The target is a bacterial MaoC family dehydratase.

Target sequence: MTTVPLARLRDLTGTELGPTGWQEVGQDRIDAFADATGDHQWIHTDPGRAASGPFGGTVAHGYLTLSLVAAFMQELLRVDGANVRINYGLGKVRFPAALRAGSRVRARLVVRDVDERPDGTVQATYAVTVEADGSAKPVCVAEAISRYAE

Starting minibinder: GPPTAEEAEKMQLDFLSEEYGIDAAEDDPYDDEVVDAFWLLVELIMEGEEYYDTFLEAFEYAKKKYKELR

The two are predicted to dock like this:
């Protein structure tokens, strides 16, 4: 955990934080995500059928791996003095590899840009990489954009 | 028996590398050509699974369709 005052957030530009601890993404979480989003495609939710599929088993939705980014960021960075924190949006997002059910994931974060705006708000862009144990490629790379105000 | 998950992934990556010069293992994760090529092949394997009982048969179907599209 890195903690920084809002006034000093810009000083972290170019800094890599992490990795987080490992967490497992099991079939139960994938099924719950499928139920929540309505995406029950067989590659995610049907282990018998997926066993003969391109990954030899079920895989998480790409959007599930993206959905973990907020919690990973909170584990890595706390910005003190920000009474308002907004999940403003995303820049470029890619899913370079699939996440096999039961695999462990963790994340790293680079503070890519900090824009101190005329209205006194601060916008930070974080380059987040979600990696899976045993995978040469990340399962998600995402630009996450936060806005802060006092 | 059927390939393991690791073997199946390697077969897919080898096909892209050997036939199209796409090195998905070493390229930039934001490279649209690499990411798009891999997921197109996966989509075609999933389509082949509707017609065939084994991964190897679905993969042969997918390779043929991939060549028709590229």
């Amino acid at each position: 955990m890195t903690t920084v005052p809002l006034a000093r957030l810009r000083d972290l530009t170019g800094t890599e934080l992490g990795p987080t601890g490992w967490q497992e993404v099991g079939q139960d979480r994938i099924d719950a995500f499928a139920d929540a989003t309505g995406d029950h495609q067989w590659i995610h939710t049907d282990p018998g059928r997926a066993a003969s599929g391109p990954f030899g088993g079920t895989v998480a939705h790409g959007y599930l791996t993206l959905s973990l980014v907020a919690a990973f960021m909170q584990e890595l960075l706390r910005v003190d003095g920000a009474n308002v924190r907004i999940n403003y949006g995303l820049g470029k997002v890619r899913f370079p590899a699939a996440l096999r059910a039961g695999s462990r994931v963790r994340a790293r974060l680079v503070v890519r840009d900090v824009d101190e705006r005329p209205d006194g708000t601060v916008q930070a862009t974080y380059a987040v990489t979600v990696e899976a144990d045993g995978s040469a490629k990340p399962v998600c790379v995402a630009e996450a954009i936060s806005r802060y105000a006092e | 028996g059927p390939p393991t998950a690791e073997e199946a992934e390697k077969m897919q990556l080898d096909f892209l590398s050997e036939e199209y010069g796409i090195d998905a293992a070493e390229d930039d994760p934001y490279d649209d050509e690499v990411v798009d090529a891999f997921w197109l092949l996966v989509e075609l394997i999933m389509e082949g699974e509707e017609y065939y009982d084994t991964f190897l048969e679905a993969f042969e179907y997918a390779k043929k369709k991939y060549k028709e599209l590229r």

Nothing here is measured in a lab: every structure is computed, and every effect is judged from the predicted interface.

We begin with A8E+P29R, which is a predicted loss against the start, our working design. Binder A8 only grazes target P54, but binder P29, in a loop, nestles against target P96, P138 and V141. A long, charged arginine probably suits that nonpolar patch poorly, though the variant has no reliable pose and either edit could be responsible.

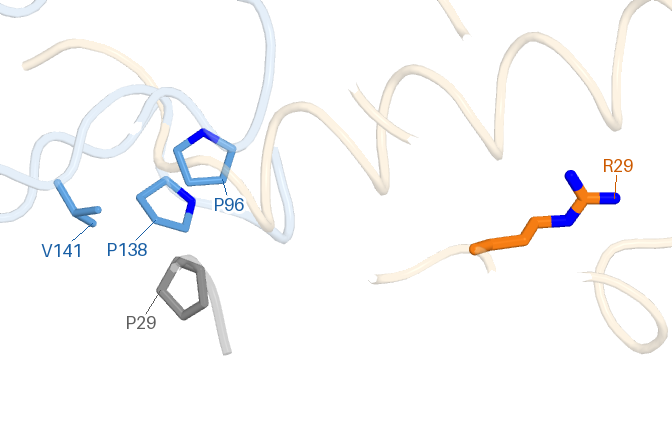
P29R, overlaid on the earlier pose, with the old side chain gray, the new one orange, and target P96, P138 and V141 blue. Here and below, any dashes link polar atoms that lie close in one sampled model; some don't hold up in repeat predictions, and the text doesn't count them.

A25Q+D28F ranks worse too. Both of the original loop residues merely brush target K137, and the variant cannot be placed with confidence, so the contacts leave this result unexplained.

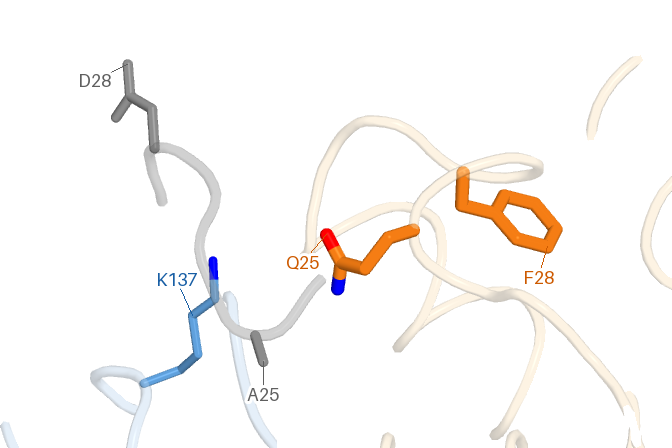
A25Q+D28F beside target K137, overlaid on the earlier pose.

With V42L, the binder is predicted to bind more weakly. V42, in its second helix, rests on target P54 and F55. The leucine's position is uncertain, but since both side chains are hydrophobic, size or shape is the likely difficulty.

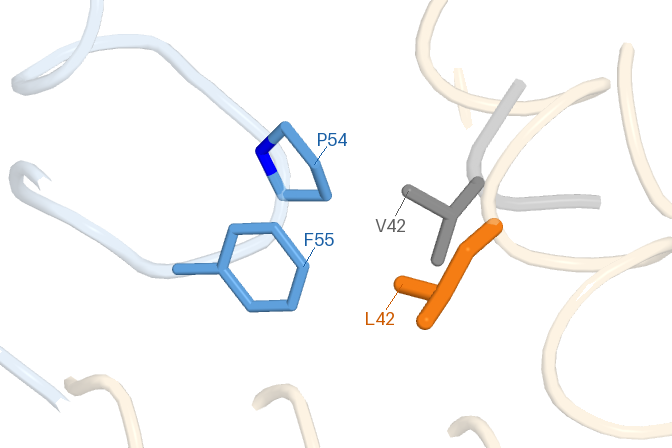
V42L with target P54 and F55.

For Q12E+M46G, the predicted effect is negative. Binder Q12, in the first helix, hydrogen-bonds to the backbone of target P54, while binder M46 lies against target W42, I43 and P54. Glutamate lacks glutamine's hydrogen-bond donor, and glycine has no side chain to pack. Either could matter, and there is no dependable pose to consult.

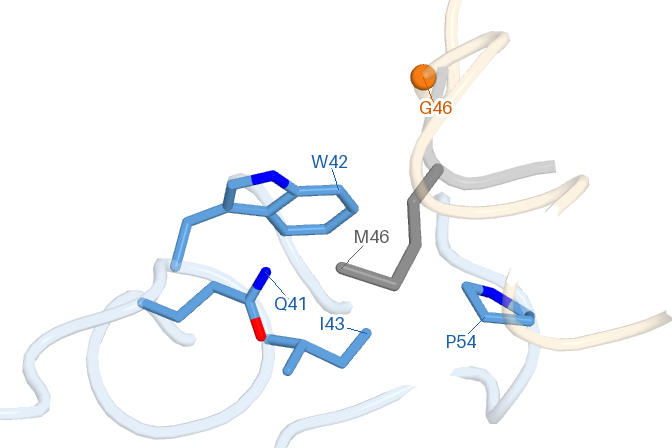
M46G on the earlier pose, near target W42, I43 and P54.

D53N leaves the prediction about level, so we keep the working design. This loop aspartate hardly reaches target S52, which may be why its charge seems dispensable, although the variant's pose is uncertain.

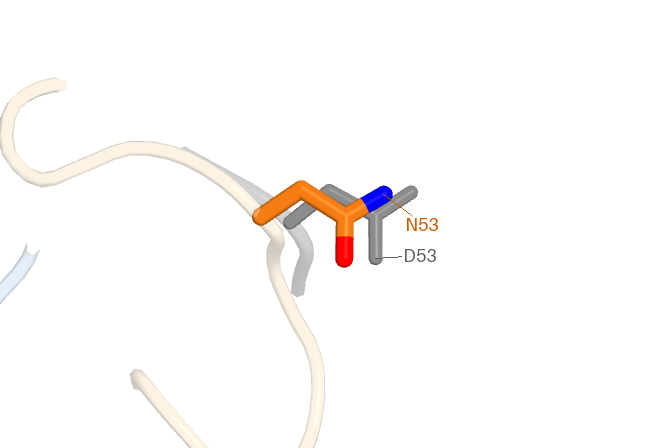
D53N, with no target residue near enough to draw.

Next, W39R gives a predicted loss. From the second helix, binder W39 presses on target F55 and A98 and hydrogen-bonds to the backbone of target F95. The variant has no clear placement. Arginine can donate hydrogen bonds, but presumably cannot replace the broad aromatic surface.

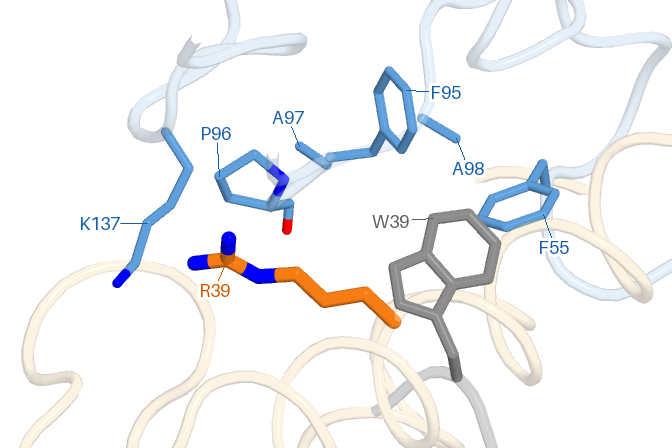
W39R on the earlier pose, among target F55, F95 and A98.

The design carrying D32E+D53Q ranks worse. Binder D32, in the second helix, forms salt bridges with target K92 and R94, whereas binder D53 is peripheral. Glutamate keeps the charge, but its extra length may upset the geometry. With paired edits and no trustworthy pose, that remains a guess.

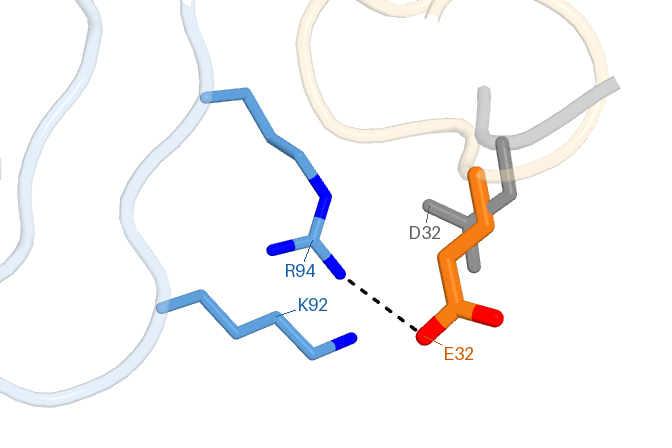
D32E with target K92 and R94.

W39I+F55Y is predicted to bind more weakly. Isoleucine has neither the ring nor the side-chain donor of binder W39. The binder's own F55, in its third helix, meets target G53 and P54, and tyrosine adds a hydroxyl there. The pose is unresolved, and the earlier W39R result makes the missing tryptophan a suspect without clearing the tyrosine.

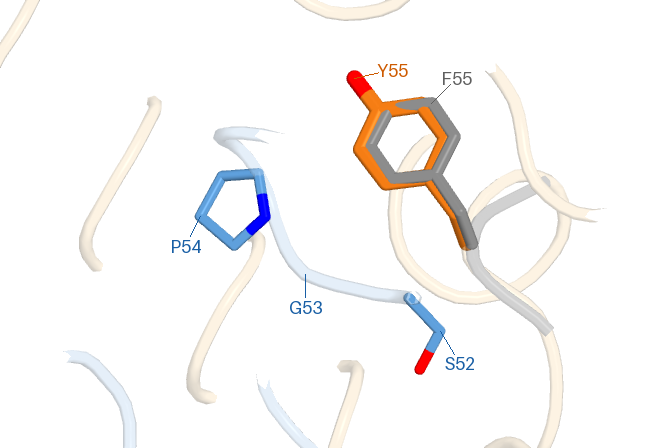
Binder edit F55Y beside target S52, G53 and P54.

A8L+Y30W brings a predicted gain and becomes the working design. Where alanine only skimmed target P54, binder L8 reaches target F55. In the loop, binder W30 keeps the backbone hydrogen bond to target K92 and the packing against K92 and V141. It trades tyrosine's hydrogen bond to the target A142 backbone for packing against A142 and E143. Binder E9 also gains hydrogen bonds to target S135 and the A136 backbone. Broader packing plausibly helps, but we cannot divide the credit.

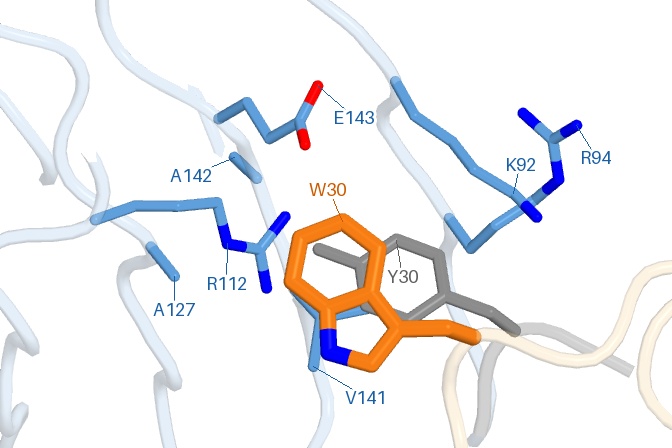
Y30W among target K92, V141, A142 and E143.

L13E+W30Y produces a large predicted loss. It puts a charge at binder position 13, where leucine lightly touches target K137, and shrinks the ring lying across target V141, A142 and E143. No convincing pose emerges, and the cost could come from either edit.

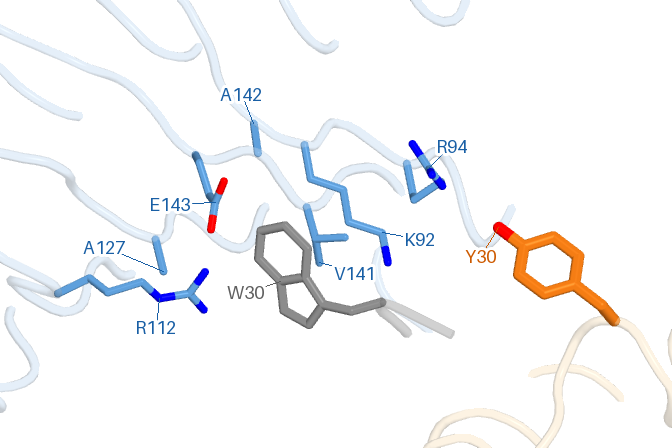
W30Y on the earlier pose, with target K92, V141, A142 and E143.

The predicted effect of E49W is negative. In the working design, binder E49, in the second helix, hydrogen-bonds to target S52 and sits against G53. We cannot place the tryptophan reliably, but a bulky ring may be a poor substitute for a flexible, polar side chain here.

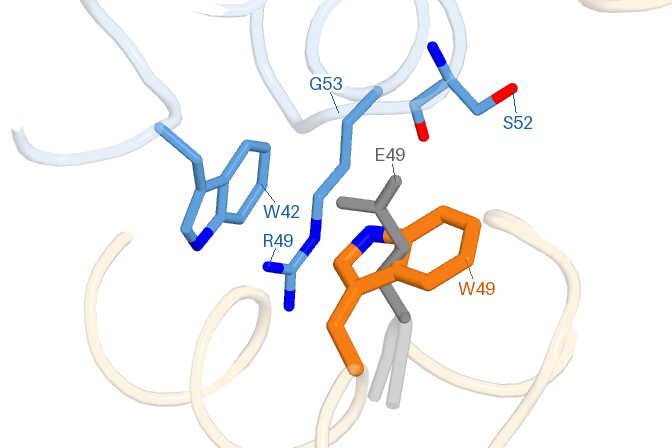
E49W near target W42, R49, S52 and G53.

A5G+L8I is predicted to bind more tightly, and both edits carry forward. Binder A5 leaned on target R100, while glycine only skirts R100, F55 and G56. Binder I8 keeps the contact with target F55. Elsewhere, binder E9 gains a salt bridge to target R100, and binder A24 settles against target K137. Perhaps the pair lets the first helix seat differently.

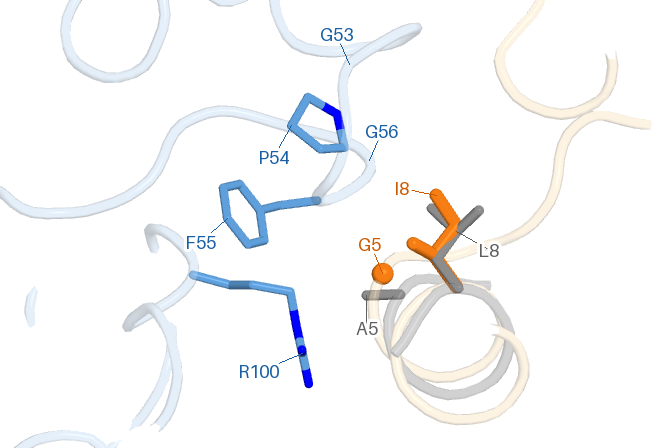
A5G+L8I with target P54, F55, G56 and R100.

W30E ranks far worse. The binder's tryptophan covers target K92, V141, A142 and E143. Glutamate offers much less surface and could be repelled by target E143, an inference from chemistry, since the variant finds no definite pose.

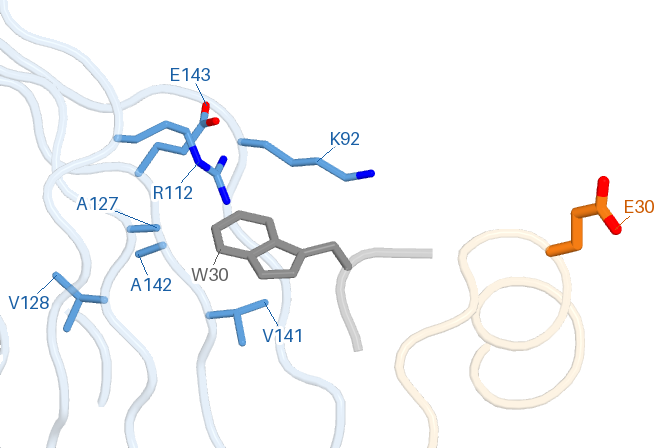
W30E on the earlier pose, facing target K92, V141, A142 and E143.

For F38Y+V42F, the predicted loss is large. In the second helix, binder position 38 gives up packing against target F55 for faint contact with P96 and A97. Binder F42 still meets target P54 and F55, and some new packing appears elsewhere, but binder Q12 loses its hydrogen bond to the target P54 backbone. This design alone cannot tell us which edit is responsible.

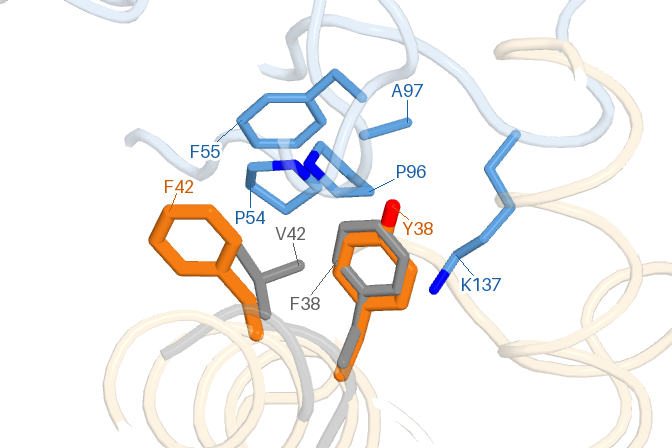
F38Y+V42F with target P54, F55, P96 and A97.

F38Y by itself ranks better and joins the working design. The ring again leaves its close contact with target F55, now just brushing F55, P96 and A97, so the contacts do not explain the gain. The comparison does implicate V42F in the preceding loss, perhaps through crowding of the target's P54 loop.

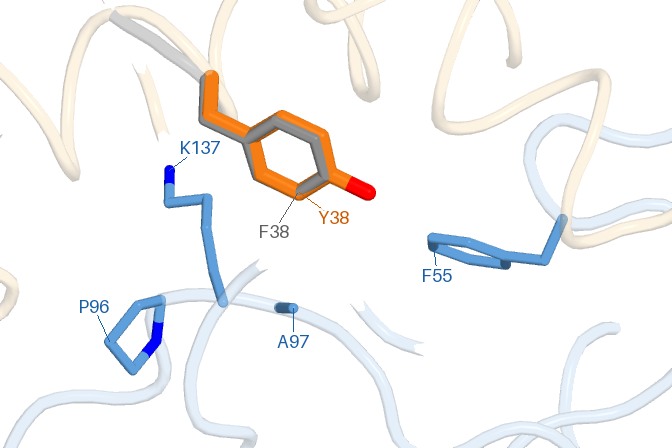
F38Y beside target F55, P96, A97 and K137.

With L13K, the predicted effect is strongly negative. The leucine makes only glancing contact with target A136 and K137, and lysine holds no lasting contact at all. Along the same helix, binder G5 loses a backbone hydrogen bond to target R100, and binder E9 loses its bonds to target S135 and A136. Repulsion from target K137 is possible, but the design containing L13E also fared badly, so this position may simply need a nonpolar residue.

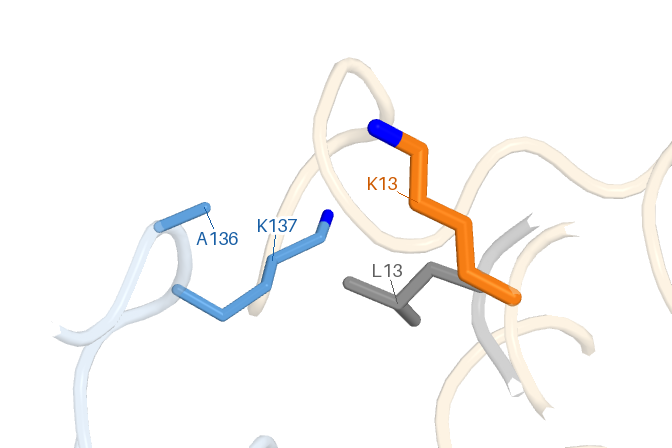
L13K near target A136 and K137.

V42W is predicted to bind far more weakly. The valine's fit against target P54 and F55 gives way to a complex with no credible pose. Leucine, phenylalanine and tryptophan now all suggest that this spot has little room for anything larger than valine.

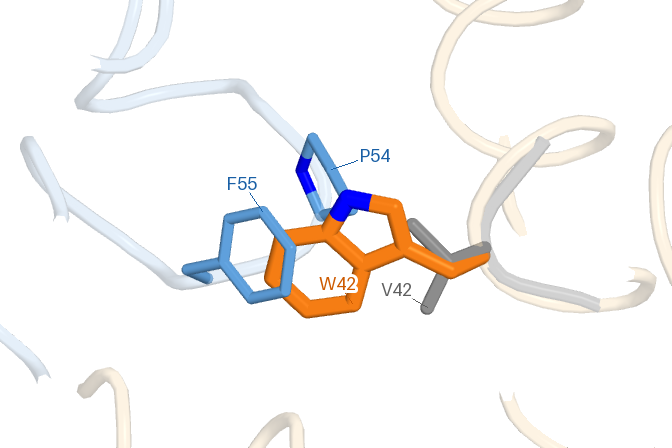
V42W on the earlier pose, against target P54 and F55.

D27A has a positive predicted effect and is kept. In the working design, this loop aspartate has no consistent target contact. Alanine restores a backbone hydrogen bond to target K137 that the start also had, and binder E9 gains packing against target A136. Because the bond comes from the backbone, the benefit probably lies in how the loop sits.

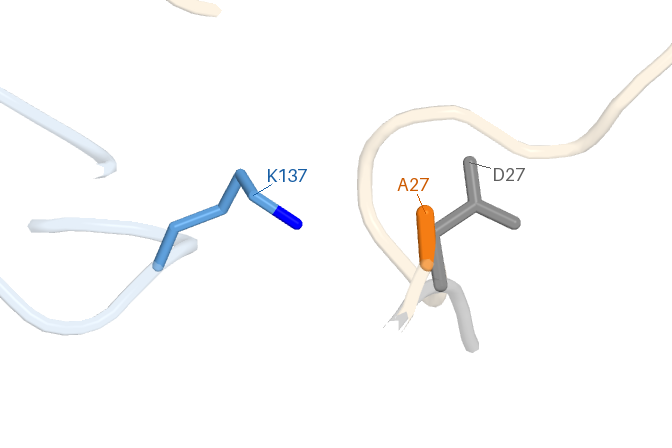
D27A with target K137.

The best design overall carries A5G+A8I+D27A+Y30W+F38Y. It ranks far better than the start, and its interface is predicted with confidence.

Its sequence: GPPTGEEIEKMQLDFLSEEYGIDAAEADPWDDEVVDAYWLLVELIMEGEEYYDTFLEAFEYAKKKYKELR

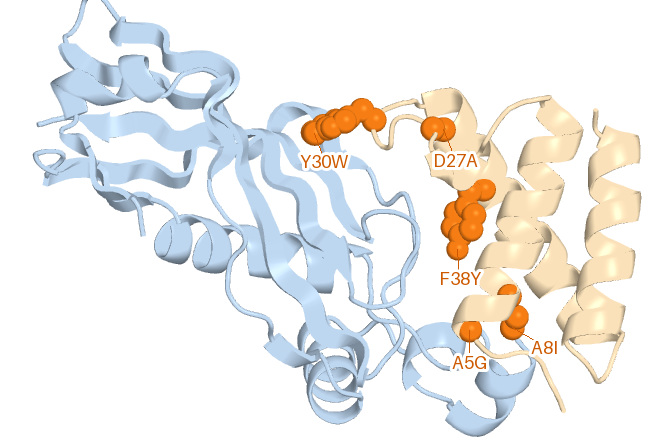
The whole final complex, with the target pale blue, the binder pale orange, and side chains that differ from the start as orange spheres.

So what does this target want? Along the binder's second helix, the predictions favor a closely fitted hydrophobic face: W39 against target F55 and A98, with its hydrogen bond to the F95 backbone, a compact V42 on target P54 and F55, and Y38 beside target P96. Binder M46 extends that face to target W42 and I43, though it is tested only in a pair. Acidic residues flank it, with binder D32 bridging to target K92 and R94, and binder E49 to target R49.

In the binder's loop, the favored arrangement is a broad aromatic W30 across target K92, V141, A142 and E143, P29 on the nonpolar patch around target P138, and A27 with its backbone bonded to target K137. In the first helix, the predictions favor G5 and I8 together and a nonpolar L13, with binder E9 engaging target R100, S135 and A136, and binder Q12 bonding to the target P54 backbone.

As for what to avoid in the binder, the predictions argue most strongly against large rings at position 42, glutamate at 30 and lysine at 13. They also disfavor leucine at 42, replacing W39, and putting tryptophan in place of E49.